Mutational analysis of a minibinder against RuvC

The target was the Holliday junction resolvase RuvC from Nocardioidaceae.

Target sequence: MLRVLGANATAGTLWFVIADDAVLSTPDTVSFQLASGKSRSDALRAGADELAAFLQRHKVDRVALAEPQPTQTTYQSLLGRMTVEIVLEFGASAVGIELERVSRQRIKASLGLDGRGSTSDFAKTYIDEPLAPHWTKKRDVAAMAALACS

Starting minibinder sequence: LFIEIFSYYYDVYQYFLSRLRARRRRSRDGRRGRRRSRARSRRALRRFAERLEAIIRELIDDD

Predicted starting complex, target first:
């Protein structure tokens, strides 16, 4: 069927969950950060290559990237987030894998959710079995994005 | 790819700046304060746009 990689960025780290026919699982790597011991140019290019290989290795058909949460409050945090999101988009593009940005509203509509709350709040009741590690406000959001595009 | 990514993140940052301006308006009142706040926001947006462009161009450029 369709294998969707859910992704969510927090302050320069991407968090991942795989939804394979809406069944959640953990890829061999749960997170991604840019390399710290390289020049910026080397880190960006190495990161895109790493993510492209990751997507191919897991046979990902589509990437569902959760849009920013309203809790982003600093320039450095926002810059870090968008940098890794851009690197992921270029990695996906390099191997012909579509990436969609998924809003909180789209997640609600796709999964038949209503009411107030963050995507992480909705995950608490929508997903019965949280995955380890790094679930709350990180991979739970990635999972909700993946399920919305499943 | 460049235009789509650039436009999206430019708008995200512009929204971020508008929220900062709203907070500063509550603590600073007057035309001079509002002019200075808008000028700071324009400078920050130009700086951000340059950083964003640099990131995208490094990923697009191939030898």
């Amino acid at each position: 069927m369709l294998r969707v990689l859910g992704a969510n960025a927090t302050a320069g780290t991407l968090w991942f969950v795989i939804a394979d026919d809406a069944v959640l699982s953990t890829p061999d790597t749960v997170s991604f950060q840019l390399a710290s011991g390289k020049s910026r140019s080397d880190a960006l290019r190495a990161g895109a290559d790493e993510l492209a290989a990751f997507l191919q290795r897991h046979k990902v058909d589509r990437v569902a990237l959760a849009e920013p949460q309203p809790t982003q409050t600093t320039y450095q945090s926002l810059l870090g987030r968008m940098t890794v999101e851009i690197v992921l988009e270029f990695g996906a593009s390099a191997v012909g894998i579509e990436l969609e940005r998924v809003s909180r509203q789209r997640i609600k509509a796709s999964l038949g959710l209503d009411g107030r709350g963050s995507t992480s709040d909705f995950a608490k009741t929508y997903i019965d079995e949280p995955l380890a590690p790094h679930w709350t406000k990180k991979r739970d959001v990635a999972a909700m994005a993946a399920l919305a595009c499943s | 790819l460049f235009i789509e990514i650039f436009s999206y993140y430019y708008d995200v940052y512009q929204y971020f700046l508008s929220r900062l301006r709203a907070r500063r308006r509550r603590s600073r009142d007057g035309r001079r304060g509002r002019r200075r706040s808008r000028a700071r926001s324009r400078r920050a947006l130009r700086r951000f746009a340059e950083r964003l462009e640099a990131i995208i161009r490094e990923l697009i450029d191939d030898d």

All structures and binding outcomes were predicted from modelled interfaces rather than measured.

The first candidate combined Y8F and E58F. Binder Y8, in helix 1, lay against target E67 and R101, and binder E58, in helix 2, against target S41 and L44. The predicted interaction was far weaker than that of the starting design, which remained the running best. No reliable pose emerged, and the two effects could not be separated.

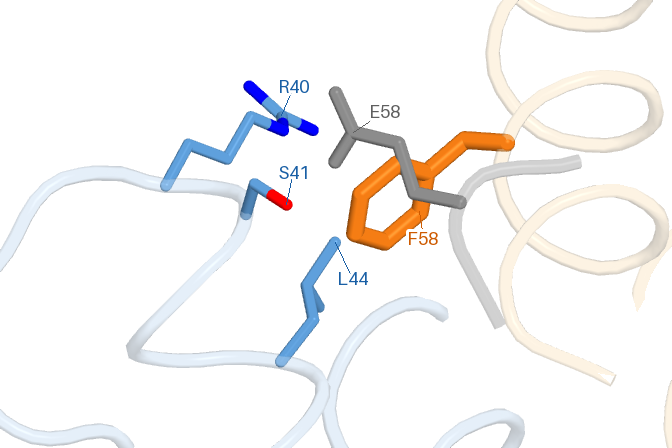
E58F overlaid on the earlier pose near target R40, S41 and L44, with the old side chain gray, the new one orange and target residues blue. These views use one predicted model apiece and draw its polar contacts as dashes; the text counts only contacts that most of the models share.

F48V and E58S shortened two helix 2 side chains, the first touching target Y75 and M82, the second target S41 and L44. Predicted binding was worse than that of the running best. The binder could not be placed with confidence, so lost aromatic packing was only a possible cause.

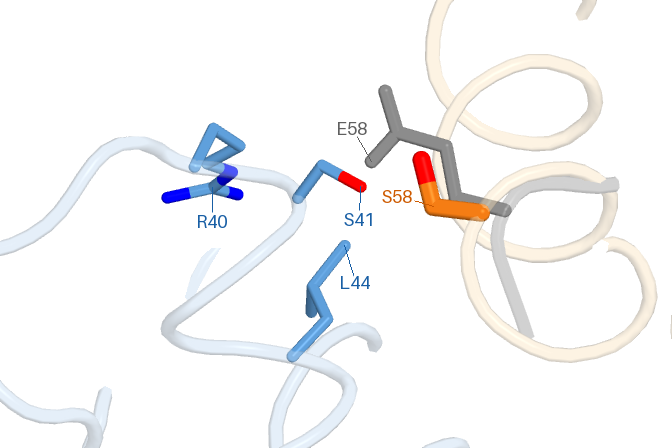
E58S near target R40, S41 and L44.

L1F and D63Y altered the binder's ends, where L1 touched target E89 and F90 and binder D63 had no stable contact. In silico, affinity declined relative to the running best. The pose was too uncertain to show why.

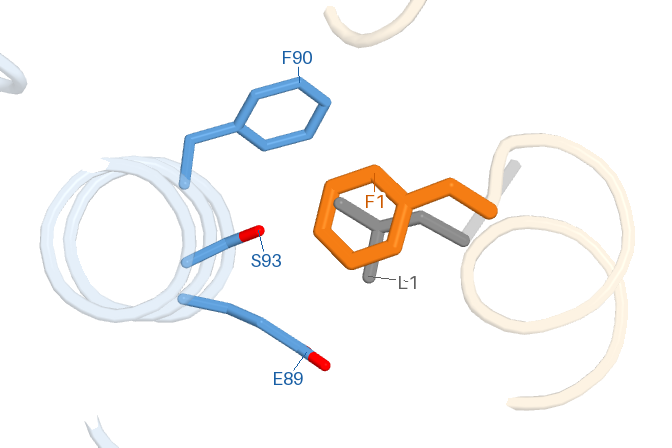
L1F near target E89, F90 and S93.

R47E reversed a charge that grazed target Y75, while I55S replaced a side chain resting on target L44 and I86. The modelled interaction was far weaker than that of the running best. No dependable pose was found, although serine would plausibly suit this hydrophobic patch poorly.

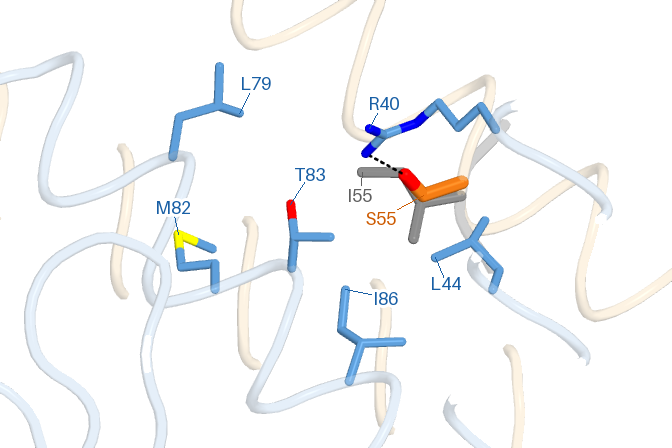
I55S near target L44, L79, T83 and I86.

I55L and L59Y changed two binder residues that shared target L44 and I86, with the latter also reaching target V87 and F90. Computed binding was far worse than that of the running best. The pose was unresolved, but altered branching or a bulky phenol may have fitted badly.

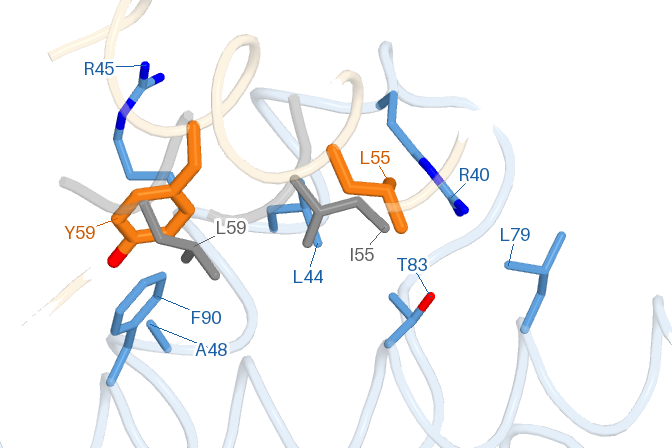
I55L and L59Y near target L44, L79, T83 and F90.

R51D replaced a helix 2 arginine that touched target L79 and sat close to the likewise positive target R40. Predicted affinity improved over the running best, and the mutation was carried forward. Binder D51 kept the L79 contact and hydrogen-bonded to target Y75, against which binder R47 now packed. Relief of charge repulsion and the new bond probably both helped.

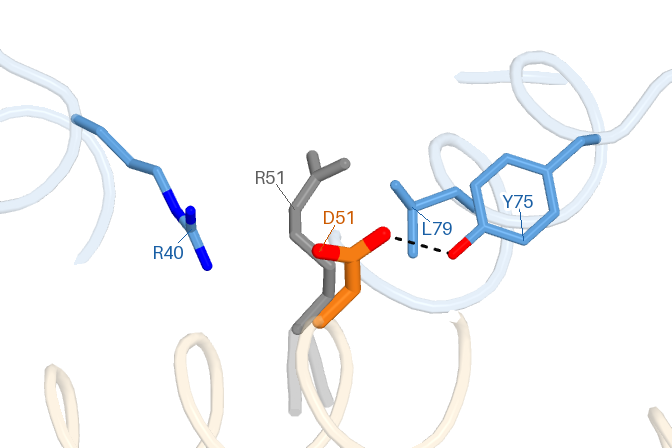
R51D near target R40, Y75 and L79.

F16L and F48A removed two binder rings, one on target L78 and the other on target Y75 and M82. The candidate was predicted to interact far more weakly than the running best. It had no reliable pose, though reduced hydrophobic coverage was a reasonable explanation.

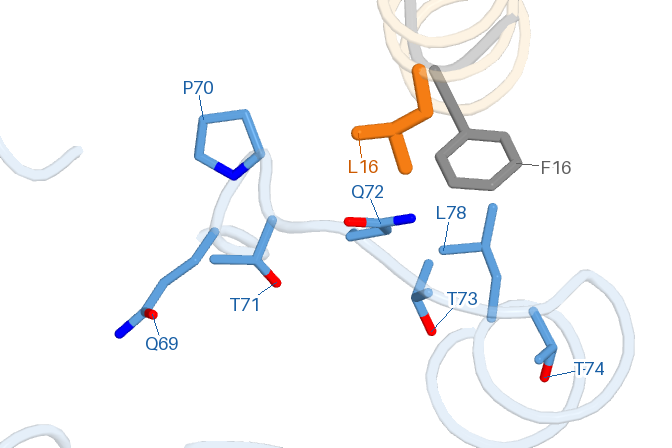
F16L near target Q69, P70, T73 and L78.

L20D in helix 1 and A44Q in helix 2 put polar groups at binder positions without persistent target contacts. Modelled binding was better than that of the running best, and both were retained. Neither new residue engaged the target steadily, and binder I55 lost contact with target I86, so the contacts did not explain the gain.

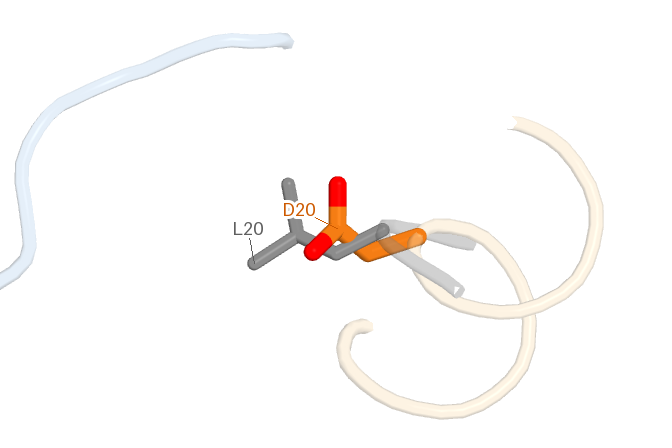
L20D, with no target residue close enough to be drawn.

Y8F was next paired with L52Q. Binder Y8 now hydrogen-bonded to target E67 while packing against it and target R101, whereas binder L52 only brushed target I86. In silico, affinity fell far below the running best. No trustworthy pose was obtained. Losing the hydroxyl's bond or placing an amide beside a hydrophobic surface could each have contributed.

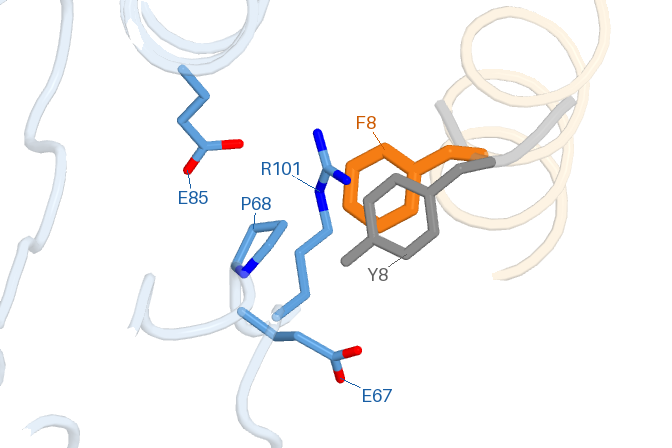
Y8F overlaid on the earlier pose near target E67, P68, E85 and R101.

I5V and R19W changed helix 1 residues that touched, respectively, target I86, E89 and F90, and target P70. The computed interaction was stronger, and this candidate became the running best. Binder V5 kept only target I86, while binder W19 covered target P70 and T71. Binder L1 and R23 gained target E89 and Q72, respectively, and binder I56 lost target I86. The broad indole may have improved packing against the target loop, but neither mutation was tested alone.

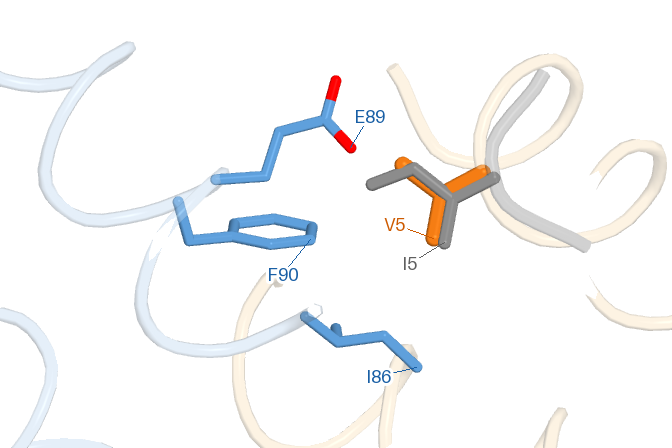
I5V near target I86, E89 and F90.

L1F was combined with F16L. Binder L1 met target E89 and F90, and binder F16 now spanned target P68, Q69, P70 and L78. Predicted binding was far worse than that of the running best. Binder F1 added target S93 and binder I56 regained target I86, but binder L16 lost target P68 and Q69, suggesting that leucine covered too little of the loop.

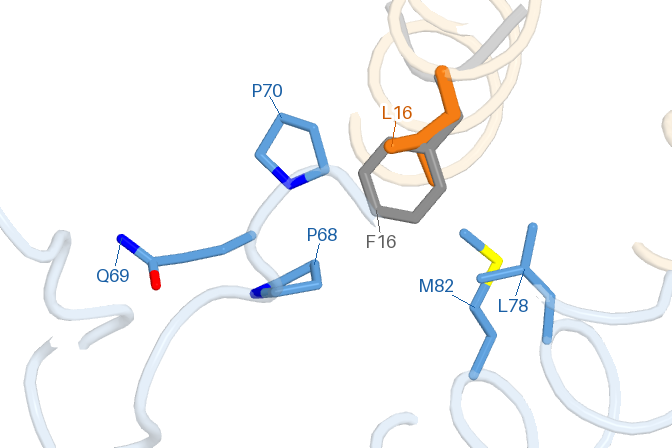
F16L near target P68, Q69, P70 and L78.

E58V alone replaced the glutamate lying on target S41 and L44. Modelled affinity was on par with the running best, and the mutation was not kept. Valine preserved both contacts and added target R45, while binder I55 lost target L79. A negative charge therefore seemed dispensable here.

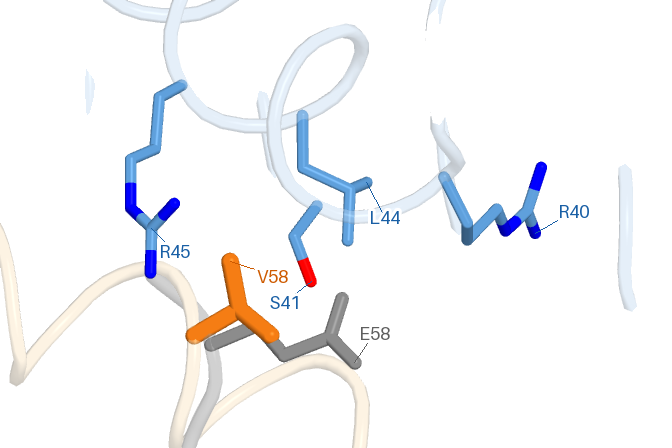
E58V near target S41, L44 and R45.

Y13M and F48A removed rings that both touched target Y75, the first also meeting target L78 and the second target L79 and M82. The predicted interaction was weaker than that of the running best. Binder M13 kept its partners and added target M82, but binder A48 reached only target Y75. Among other shifts, binder F16 exchanged target P68 and Q69 for T73 and Y75. The rearranged packing apparently did not make up for the missing rings.

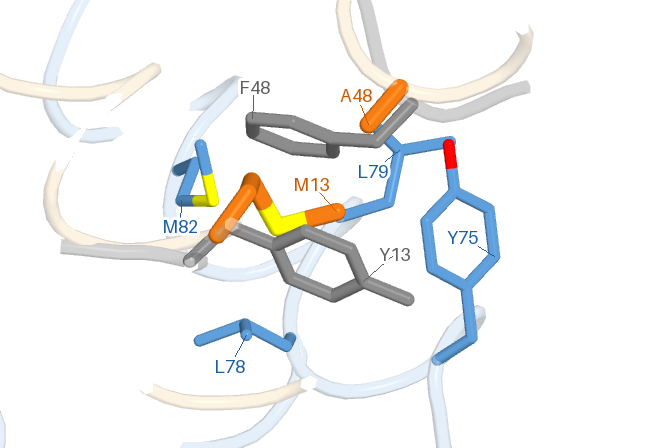
Y13M and F48A near target Y75, L78, L79 and M82.

Y9T was paired with F16L. Binder Y9 packed against target M82 and I86 and hydrogen-bonded to target E85 and R101, while binder F16 covered target P68 to P70 and L78. Computed binding was far worse than that of the running best. The pose was uncertain, but threonine was probably too short to replace tyrosine, and the second mutation may have added to the loss.

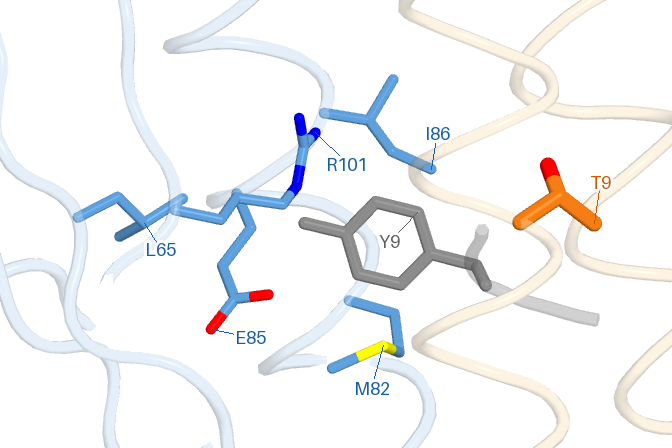
Y9T near target M82, E85, I86 and R101.

L1F and E58V were then combined, at positions touching target E89 and F90, and target S41 and L44. In silico, affinity was about level with the running best, which was retained. Binder F1 added target S93 and binder V58 added target R45, while binder I55 lost target L79 and binder D62 approached the like-charged target D49. Because E58V alone had been neutral, L1F appeared tolerated, pointing to F16L as the likelier liability when those two were paired.

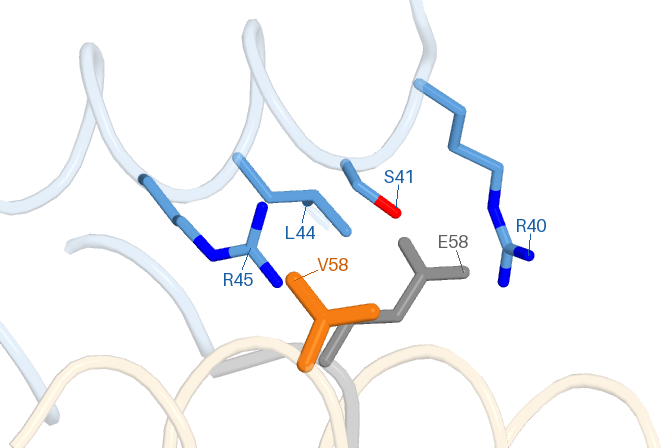
E58V near target R40, S41, L44 and R45.

I60T altered a helix 2 residue resting on target F90. The modelled interaction roughly matched that of the running best, and the mutation was not adopted. Threonine kept the contact, binder R23 hydrogen-bonded to target Q72, and a backbone hydrogen bond linked binder E58 and target R45. This position near the helix end seemed to accept a smaller, more polar residue.

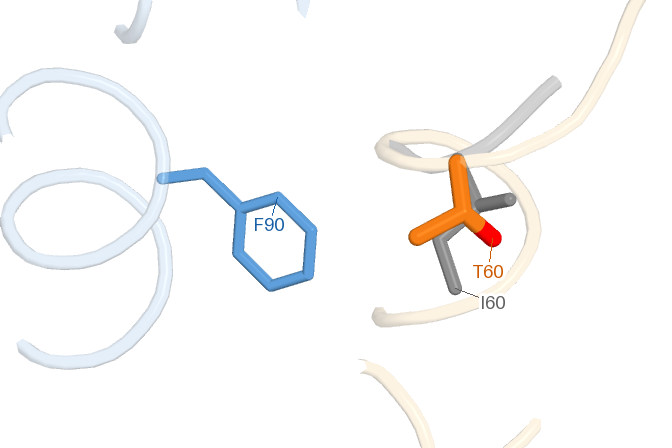
I60T beside target F90.

R47Q and E58V neutralized binder residues lying against target Y75 and against target S41 and L44, respectively. Predicted binding was on par with that of the running best, which stayed unchanged. Binder Q47 only grazed target Y75, binder V58 again added target R45, and binder I55 lost target L79. The arginine's packing probably contributed little.

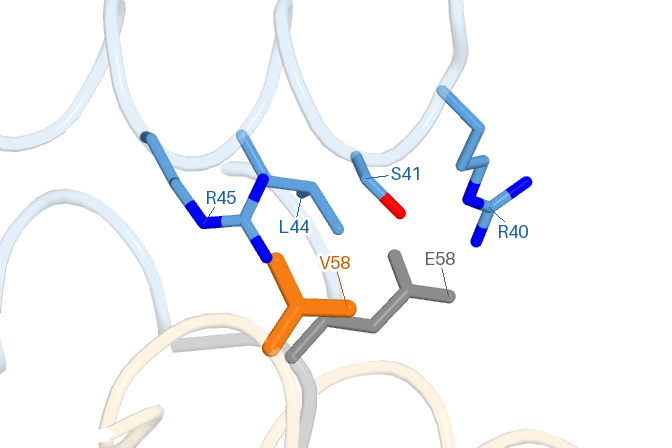
E58V beside target R40, S41, L44 and R45.

F16M replaced the ring on target P68, Q69, P70 and L78, and A54D changed a residue in marginal contact with target R40. Computed affinity declined relative to the running best. Binder M16 retained only target P68 and L78, and binder D54 still scarcely reached target R40. Flexible methionine may have covered the loop less well, with no salt bridge from the aspartate to compensate.

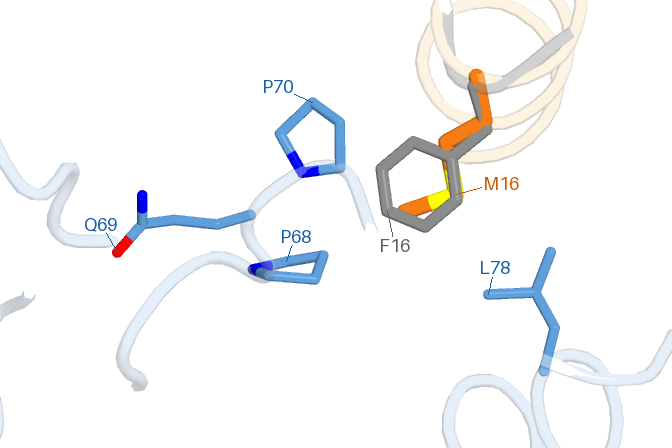
F16M near target P68, Q69, P70 and L78.

Y9T and Y13M removed two helix 1 tyrosines, the first engaging target M82, E85, I86 and R101, the second target Y75 and L78. The predicted interaction was far weaker than that of the running best. As with the earlier Y9T candidate, no reliable pose emerged, consistent with a need for that tyrosine's packing and hydrogen bonds, although it was never changed alone.

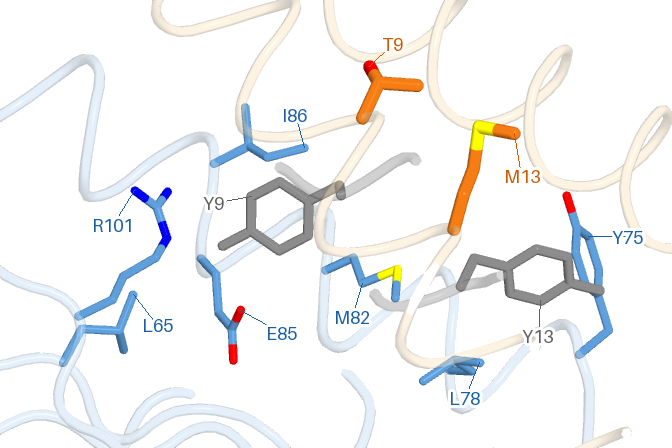
Y9T and Y13M overlaid on the earlier pose near target Y75, L78, M82, E85 and R101.

The overall best design carried I5V, R19W, L20D, A44Q and R51D, and was predicted, with a confidently modelled interface, to bind far better than the starting design.

Final sequence: LFIEVFSYYYDVYQYFLSWDRARRRRSRDGRRGRRRSRARSRRQLRRFAEDLEAIIRELIDDD

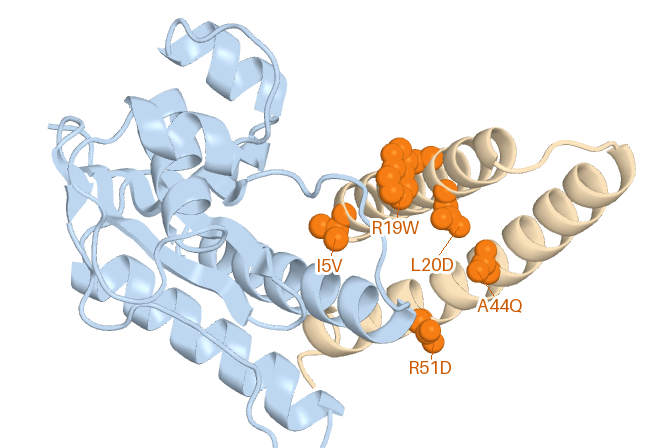
The final complex, with the target pale blue, the binder pale orange and side chains differing from the start as orange spheres.

Overall, the predictions favored aromatic residues along binder helix 1: Y8 and Y9 to hydrogen-bond with target E67, E85 and R101, Y13 to cover target Y75 and L78, and F16 and W19 to cover the target loop from P68 to T71. On helix 2, they favored aromatic F48 against target Y75, L79 and M82, and aliphatic I55 and L59 on the hydrophobic surface around target L44, I86 and F90. These preferences rested on modelled contacts and paired mutations. The only gain traced to a single mutation came from aspartate at binder position 51, near target R40 and Y75. Polar residues at binder positions 20 and 44 were favored together for unclear reasons, and positions 1, 5, 47, 58 and 60 allowed some variation. The predictions argued against a positive charge beside target R40, against trimming the interface aromatics, and against polar or bulkier replacements at binder positions 55 and 59.